Side-chain changes in a minibinder against an ECF sigma factor

The target is an RNA polymerase sigma-70 factor of the ECF subfamily, from Acholeplasmataceae.

Target sequence: MYPIINDYELIYLVQSYQDELSLEYLVGKYERLIWKYIHLLDIPKREQEDYYQEGIMLLHKAVVYFDENKNKTFTRYFELILKRKFFKLKNRLPEYRLQEETHFLKHAAYHEDYEEFEEIDLKNPMEKIIYEAYFKERKKITQIACETNYTKKQIYNTIYRIKEKYKAVL

Starting minibinder sequence: SSSSSEKKRKFLRKMLKYLIKAVEEGVDFFYISLDVMAIFTLAKNRGIDLDDDDQDEFDEFEGNPEKQKEFLKRLLKKLE

Co-folded model of the target and the binder:
């Protein structure tokens, strides 16, 4: 798809020529994704800036180690490694040593056929609707309440349950 | 090459042209919106005025590729 080509060109320019504009663009593009996972994992407000900085540092490393032959998209690659990084931080798990992190980043891969890792058990129709509206489409809770027959309380409780399921799978 | 400011404007024009093409090809709005965010962020950091009031309005154009293209073409014209 065309947007994947844009990431490839920019990443190539960063990897081959240390192009600052390309890197700055990629950072601006993916900081929204970093904040998505900070909120999804319900990171305490006092820790959110630290997680953001860790996400930015990881993004810089991800650009260096991304291999288009192993991954179809940079977006999915970065989501994979970001989710794992934040999971370790939230659960206070040991950090990778430098060599282990480099090995993980070089060999981490996402393929479209490998959706099991991302799939959360959302068998409840309400959870599917709210997951799509809140996490994918980024609608406000008031907007979701207007567009559905669900109350704000039902929506809040459902978002909480989805976040707990996501934490259990990460 | 060009001055630092002119180089940044040329870069943004290139990205907008790619993005217009992606909208025409039916690329998922999620990916388009990531690039739109990147364009406004880079422009803001470099003092290039793209009318920040319009930034949040792009999300309202989900499902409407013609309005998405009109918006992106308007941004491209501002970078002439």
């Amino acid at each position: 798809m065309y947007p994947i080509i844009n990431d490839y060109e920019l990443i190539y320019l960063v990897q081959s020529y240390q192009d600052e504009l390309s890197l700055e663009y990629l950072v601006g593009k993916y900081e929204r994704l970093i904040w998505k996972y900070i909120h999804l994992l319900d990171i305490p407000k006092r820790e959110q800036e630290d997680y953001y900085q860790e996400g930015i540092m990881l993004l810089h490393k991800a650009v260096v180690y991304f291999d288009e032959n192993k991954n179809k998209t940079f977006t999915r690659y970065f989501e994979l490694i970001l989710k794992r990084k934040f999971f370790k931080l939230k659960n206070r798990l040991p950090e990778y040593r430098l060599q282990e992190e480099t090995h993980f980043l070089k060999h981490a891969a996402y393929h479209e056929d490998y959706e099991e890792f991302e799939e959360i058990d959302l068998k409840n129709p309400m959870e599917k609707i709210i997951y799509e509206a809140y996490f994918k489409e980024r609608k406000k809770i008031t907007q979701i309440a207007c567009e559905t027959n669900y109350t704000k309380k039902q929506i809040y409780n459902t978002i909480y349950r989805i976040k707990e399921k996501y934490k259990a799978v990460l | 090459s060009s001055s630092s400011s002119e180089k940044k404007r040329k870069f943004l024009r290139k990205m907008l042209k790619y993005l217009i093409k992606a909208v025409e090809e039916g690329v998922d709005f999620f990916y388009i919106s990531l690039d739109v965010m990147a364009i406004f962020t880079l422009a803001k950091n470099r003092g290039i005025d793209l009318d920040d009031d319009d930034q949040d309005e792009f999300d309202e154009f989900e499902g409407n590729p013609e309005k998405q293209k009109e918006f992106l073409k308007r941004l491209l014209k501002k970078l002439e």

All structures and binding effects described here are computational predictions, not experimental measurements.

The first design changes phenylalanine 11 to threonine in the binder's first helix and scores far below the starting sequence, which remains the current lead. Phe11 rests against target Leu10, Leu21, Ser22 and Tyr25, whereas the variant cannot be placed reliably. Small, polar threonine probably cannot cover this largely hydrophobic patch.

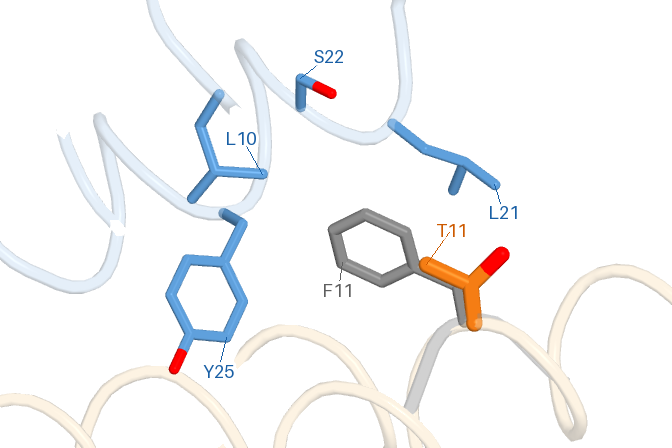
Phenylalanine 11 to threonine, overlaid on the earlier pose near target Leu10, Leu21, Ser22 and Tyr25, with the old side chain gray, the new one orange and target residues blue. Dashes in these pictures mark polar contacts in a single prediction; the text goes by what most predictions agree on, which may be fewer bonds.

Changing tyrosine 31 to threonine in the second helix, with glutamate 62 to lysine in a loop, is disfavored by the calculation. Position 31 trades target Pro3 and Thr75 for Ile4, while Lys62 gains a salt bridge to target Glu137. The new charge pair may not make up for the lost ring, though the effects are not separated.

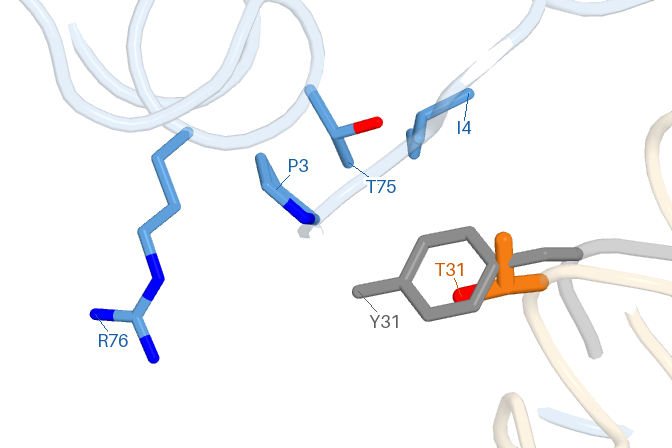
Tyrosine 31 to threonine, with target Pro3, Ile4, Thr75 and Arg76.

Lysine 14 to glutamate, in the first helix, scores about level with the current lead and is not kept. The salt bridge to target Glu9 disappears, as does binder Leu42's contact with target Leu21, suggesting that neither contributes much.

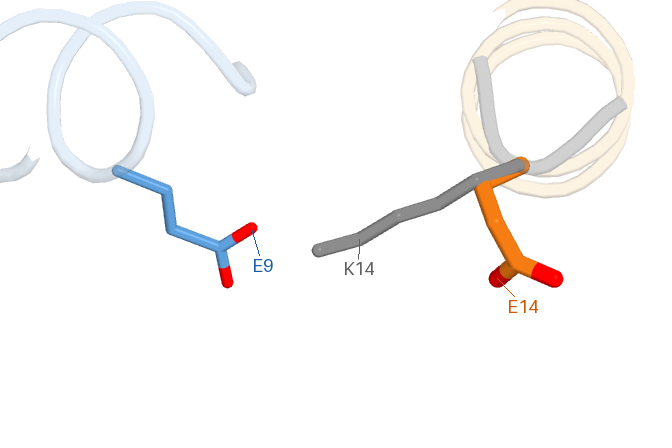
Lysine 14 to glutamate beside target Glu9.

For tyrosine 18 to glutamine in the first helix plus aspartate 35 to glutamine in the second, the predicted effect is strongly negative. Tyr18 had touched target Asn6 and hydrogen-bonded to Glu9, while Asp35 had hydrogen-bonded to target Tyr25 and paired with Lys29. No dependable binding mode remains, and the lost ring, the lost charge or both could be responsible.

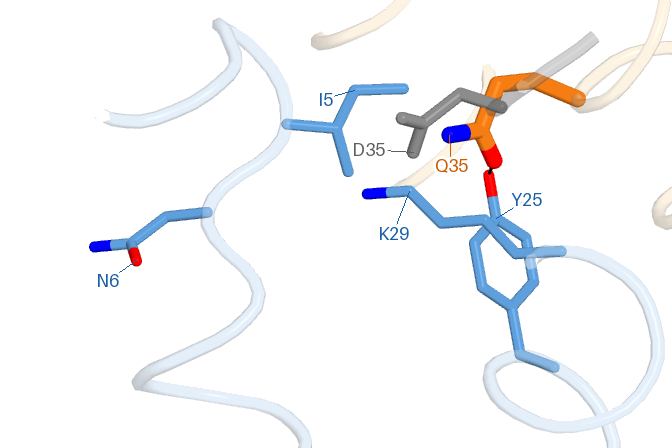
Aspartate 35 to glutamine among target Ile5, Asn6, Tyr25 and Lys29.

A design with lysine 7 to glutamine in the first helix and alanine 38 to valine in the second comes out far behind in the prediction. Lys7 had touched target Leu21, and Ala38 had sat against target Tyr25 and Lys29. The binder's placement becomes uncertain, possibly because branched valine crowds a close approach, although Gln7 may contribute.

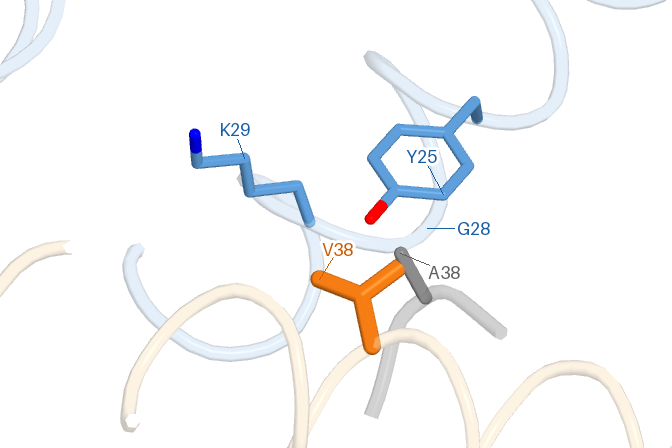
Alanine 38 to valine near target Tyr25, Gly28 and Lys29.

With alanine 22 to tyrosine in the first helix and aspartate 35 to asparagine, the binder is predicted to bind much worse. Ala22 had no consistent target contact, and the variant yields no trustworthy complex. Added bulk at position 22 and the missing charge opposite target Lys29 are both plausible causes.

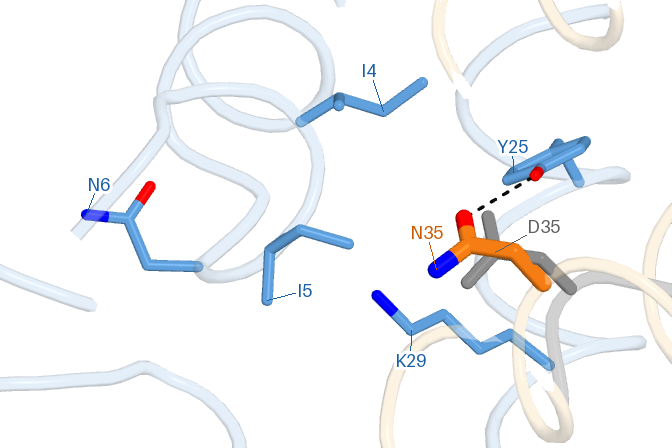
Aspartate 35 to asparagine, with target Ile4, Ile5, Asn6, Tyr25 and Lys29.

Leucine 34 to valine and isoleucine 39 to aspartate, both in the second helix, are together strongly disfavored by the calculation. Leu34 had leaned on target Lys29 and Arg32, and Ile39 on target Tyr25, but the new arrangement is unresolved. Valine may reach too little of the surface, and aspartate would be costly to bury against an aromatic ring.

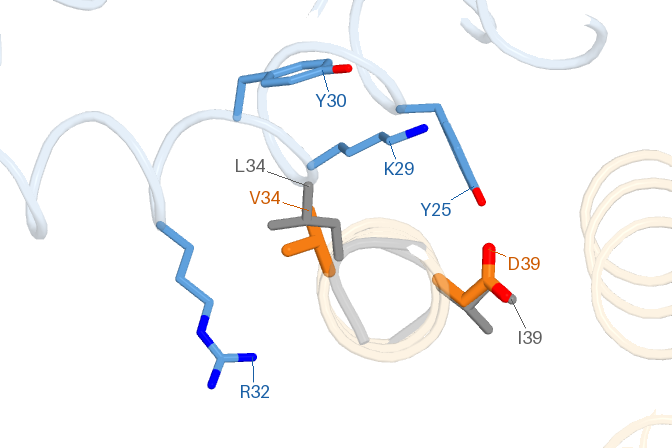
Leucine 34 to valine and isoleucine 39 to aspartate, overlaid on the earlier pose near target Tyr25, Lys29, Tyr30 and Arg32.

Phenylalanine 11 to tryptophan scores far below the current lead. The binder no longer settles convincingly against the patch around target Leu10 and Tyr25. Taken with the threonine result, this suggests a site that suits phenylalanine's size and shape as well as its hydrophobicity.

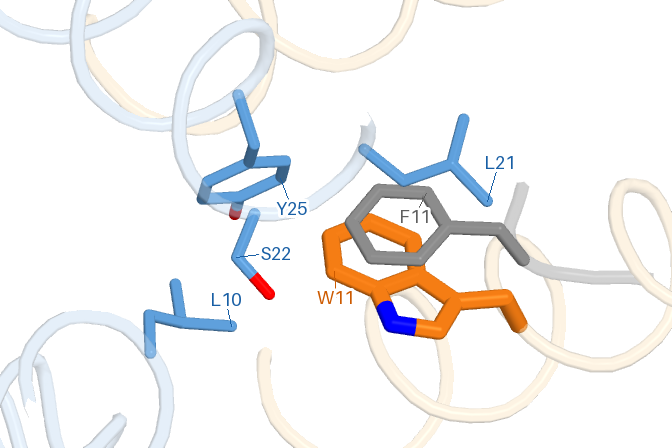
Phenylalanine 11 to tryptophan among target Leu10, Leu21, Ser22 and Tyr25.

Tyrosine 18 to tryptophan, with valine 27 to isoleucine in a loop, leaves the prediction essentially unchanged, and neither is kept. Position 18 exchanges target Asn6 and Glu9 for Ile5, while position 27 leaves target Pro3 and only grazes Tyr2 and Ile4. Binder Tyr31 also picks up target Ile4, so gains may offset losses.

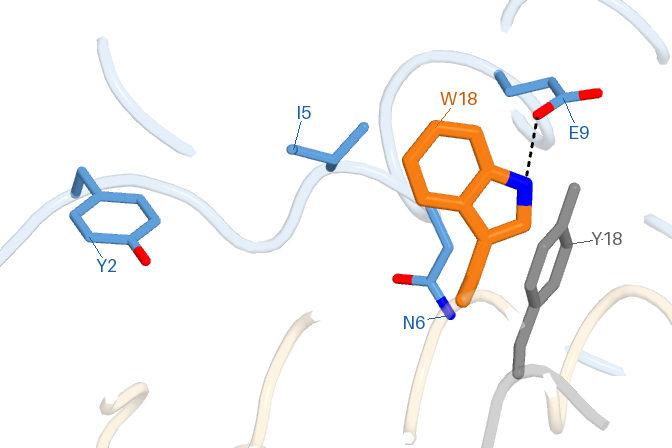
Tyrosine 18 to tryptophan near target Tyr2, Ile5, Asn6 and Glu9.

Aspartate 35 to methionine, on its own, has a large negative predicted effect. Methionine cannot reproduce the hydrogen bond to target Tyr25 or the salt bridge to Lys29, and no well-defined complex emerges. The site appears to need a short polar side chain.

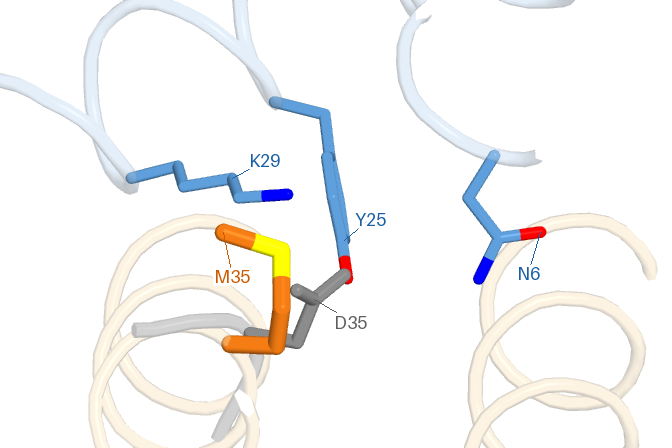
Aspartate 35 to methionine, overlaid on the earlier pose near target Asn6, Tyr25 and Lys29.

A design with alanine 38 to glycine and threonine 41 to lysine, both in the second helix, comes out ahead in the prediction and becomes the current lead. Where Thr41 only brushed target Gly28, Lys41 lies against it and forms a salt bridge with target Glu31. Gly38 touches target Tyr25 and Lys29 more lightly than alanine did. Binder Met37 gains target Arg32, while packing is lost between binder Tyr18 and target Asn6, and between binder Asp35 and Ile39 and target Tyr25. The added charge pair may explain the gain, but neither change is tested alone.

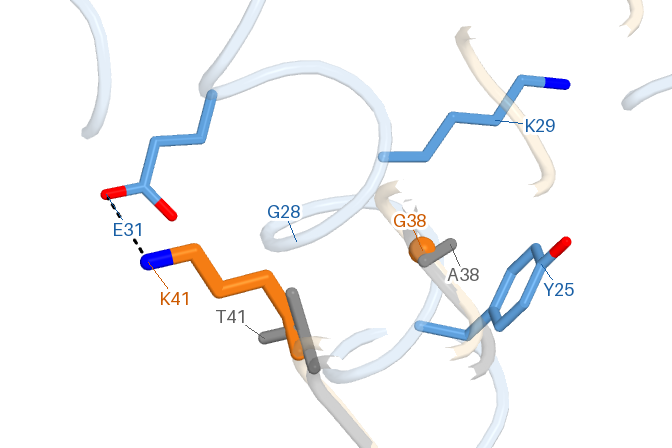
Alanine 38 to glycine and threonine 41 to lysine, with target Tyr25, Gly28, Lys29 and Glu31.

With leucine 34 to methionine added, the binder is predicted to bind much better, and this design becomes the current lead. Leucine met target Lys29 and Arg32; methionine keeps Lys29 and reaches Tyr30 and Leu33. Binder Phe30 now covers target Arg32, and binder Asp35 regains its packing against target Tyr25. The flexible, unbranched side chain probably fits nonpolar surface that leucine could not reach.

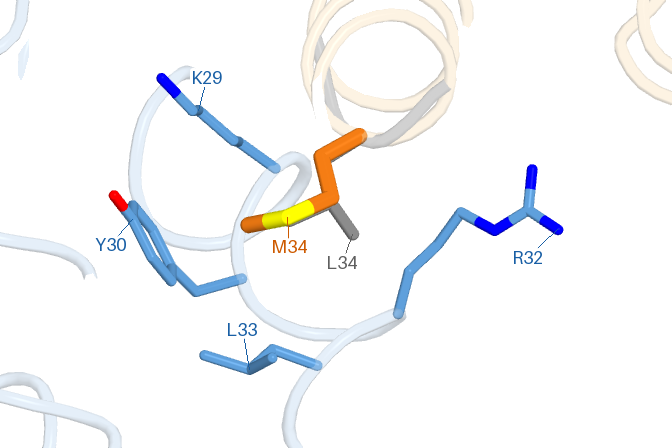
Leucine 34 to methionine near target Lys29, Tyr30, Arg32 and Leu33, with the earlier binder overlaid on the variant's pose.

Glutamate 25 to phenylalanine in the binder's first helix, combined with tyrosine 31 to valine, scores far below the current lead. Position 25 moves from a faint contact with target Met1 onto Pro3, but position 31 loses target Tyr2, Pro3 and Thr75. Both designs that shrink Tyr31 fall behind, which points to its ring, though each carries another change.

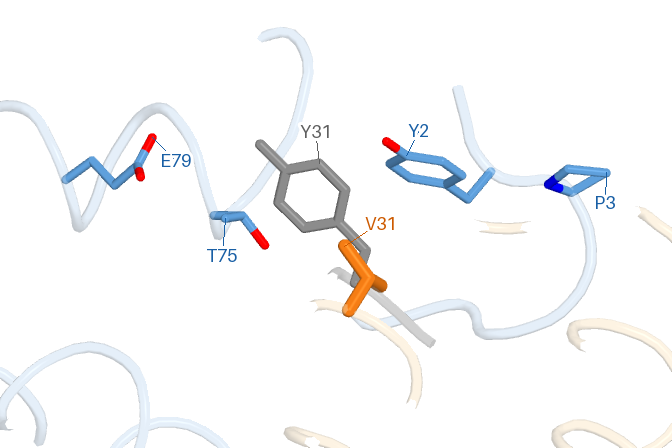
Tyrosine 31 to valine near target Tyr2, Pro3, Thr75 and Glu79.

Leucine 12 to alanine with lysine 14 to arginine, both in the first helix, is heavily disfavored by the calculation. Arg14 preserves the salt bridge to target Glu9, and position 12 has no stable target contact either way. A backbone hydrogen bond between binder Asp35 and target Tyr25 is lost, but the contacts hardly explain so large a drop. Leu12 may support the binder's own fold.

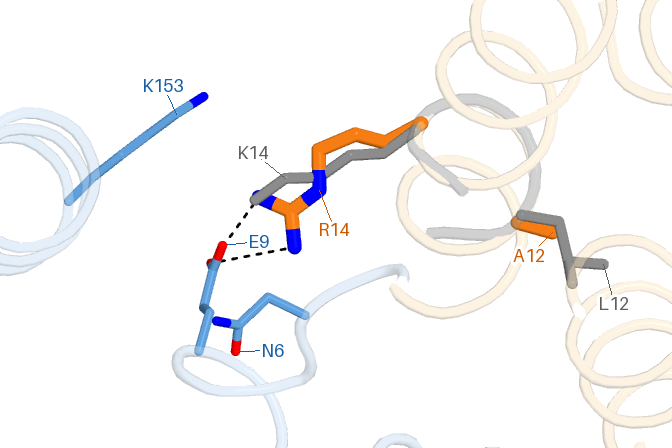
Lysine 14 to arginine and leucine 12 to alanine, with target Asn6, Glu9 and Lys153.

For aspartate 35 to asparagine, now made alone, the predicted effect is negative. Asn35 still hydrogen-bonds to target Tyr25, but it loses target Ile5, and the salt bridge to Lys29 becomes a hydrogen bond. The binder shifts, bringing its Val27 against target Ile4. Because the two side chains are nearly the same shape, the charge itself likely matters.

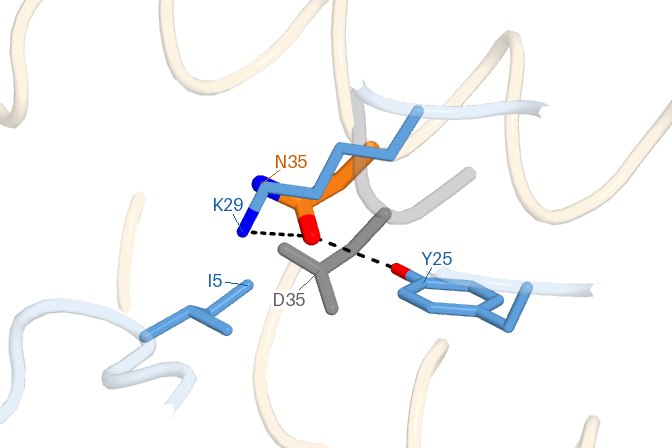
Aspartate 35 to asparagine beside target Ile5, Tyr25 and Lys29.

Isoleucine 39 to valine with lysine 41 to asparagine comes out behind in the prediction. Position 39 only skims target Tyr25 before and after. Asn41 stays against target Gly28 and hydrogen-bonds to its backbone, but the salt bridge to target Glu31 is gone. That loss is the likelier cause, though it is not isolated.

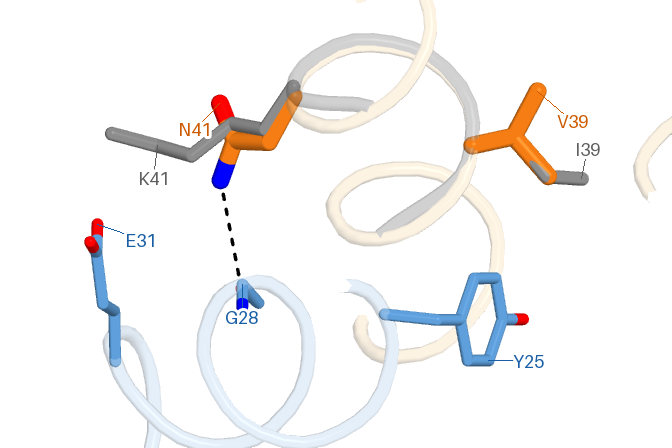
Lysine 41 to asparagine and isoleucine 39 to valine near target Tyr25, Gly28 and Glu31, with the earlier binder overlaid on the variant's pose.

The best design overall carries alanine 38 to glycine, threonine 41 to lysine and leucine 34 to methionine. It forms a confidently modelled interface and is predicted to bind much better than the starting sequence.

Final minibinder sequence: SSSSSEKKRKFLRKMLKYLIKAVEEGVDFFYISMDVMGIFKLAKNRGIDLDDDDQDEFDEFEGNPEKQKEFLKRLLKKLE

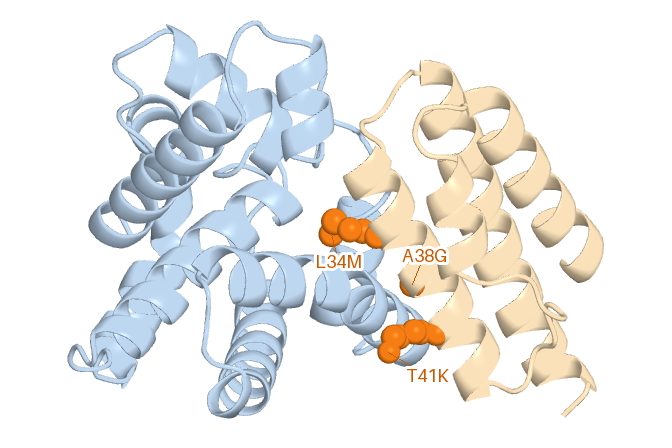
The whole final complex, with the target pale blue, the binder pale orange and side chains that differ from the start as orange spheres.

Against this target, the predictions most clearly favor three binder residues: phenylalanine at 11 for the patch formed by target Leu10, Leu21 and Tyr25, flexible methionine at 34 to reach target Tyr30 and Leu33, and short, acidic aspartate at 35 to engage target Tyr25 and Lys29. With less certainty, since the evidence comes from paired changes, they favor an aromatic ring at 31 near target Pro3 and Thr75, a very small residue at 38, and lysine at 41 opposite target Glu31. Binder positions 14, 18 and 27 tolerate some variation. The predictions argue against resizing Phe11 or neutralizing Asp35 and, more tentatively, against shrinking Tyr31 or Leu12, adding bulk at 38, or placing a charge at 39.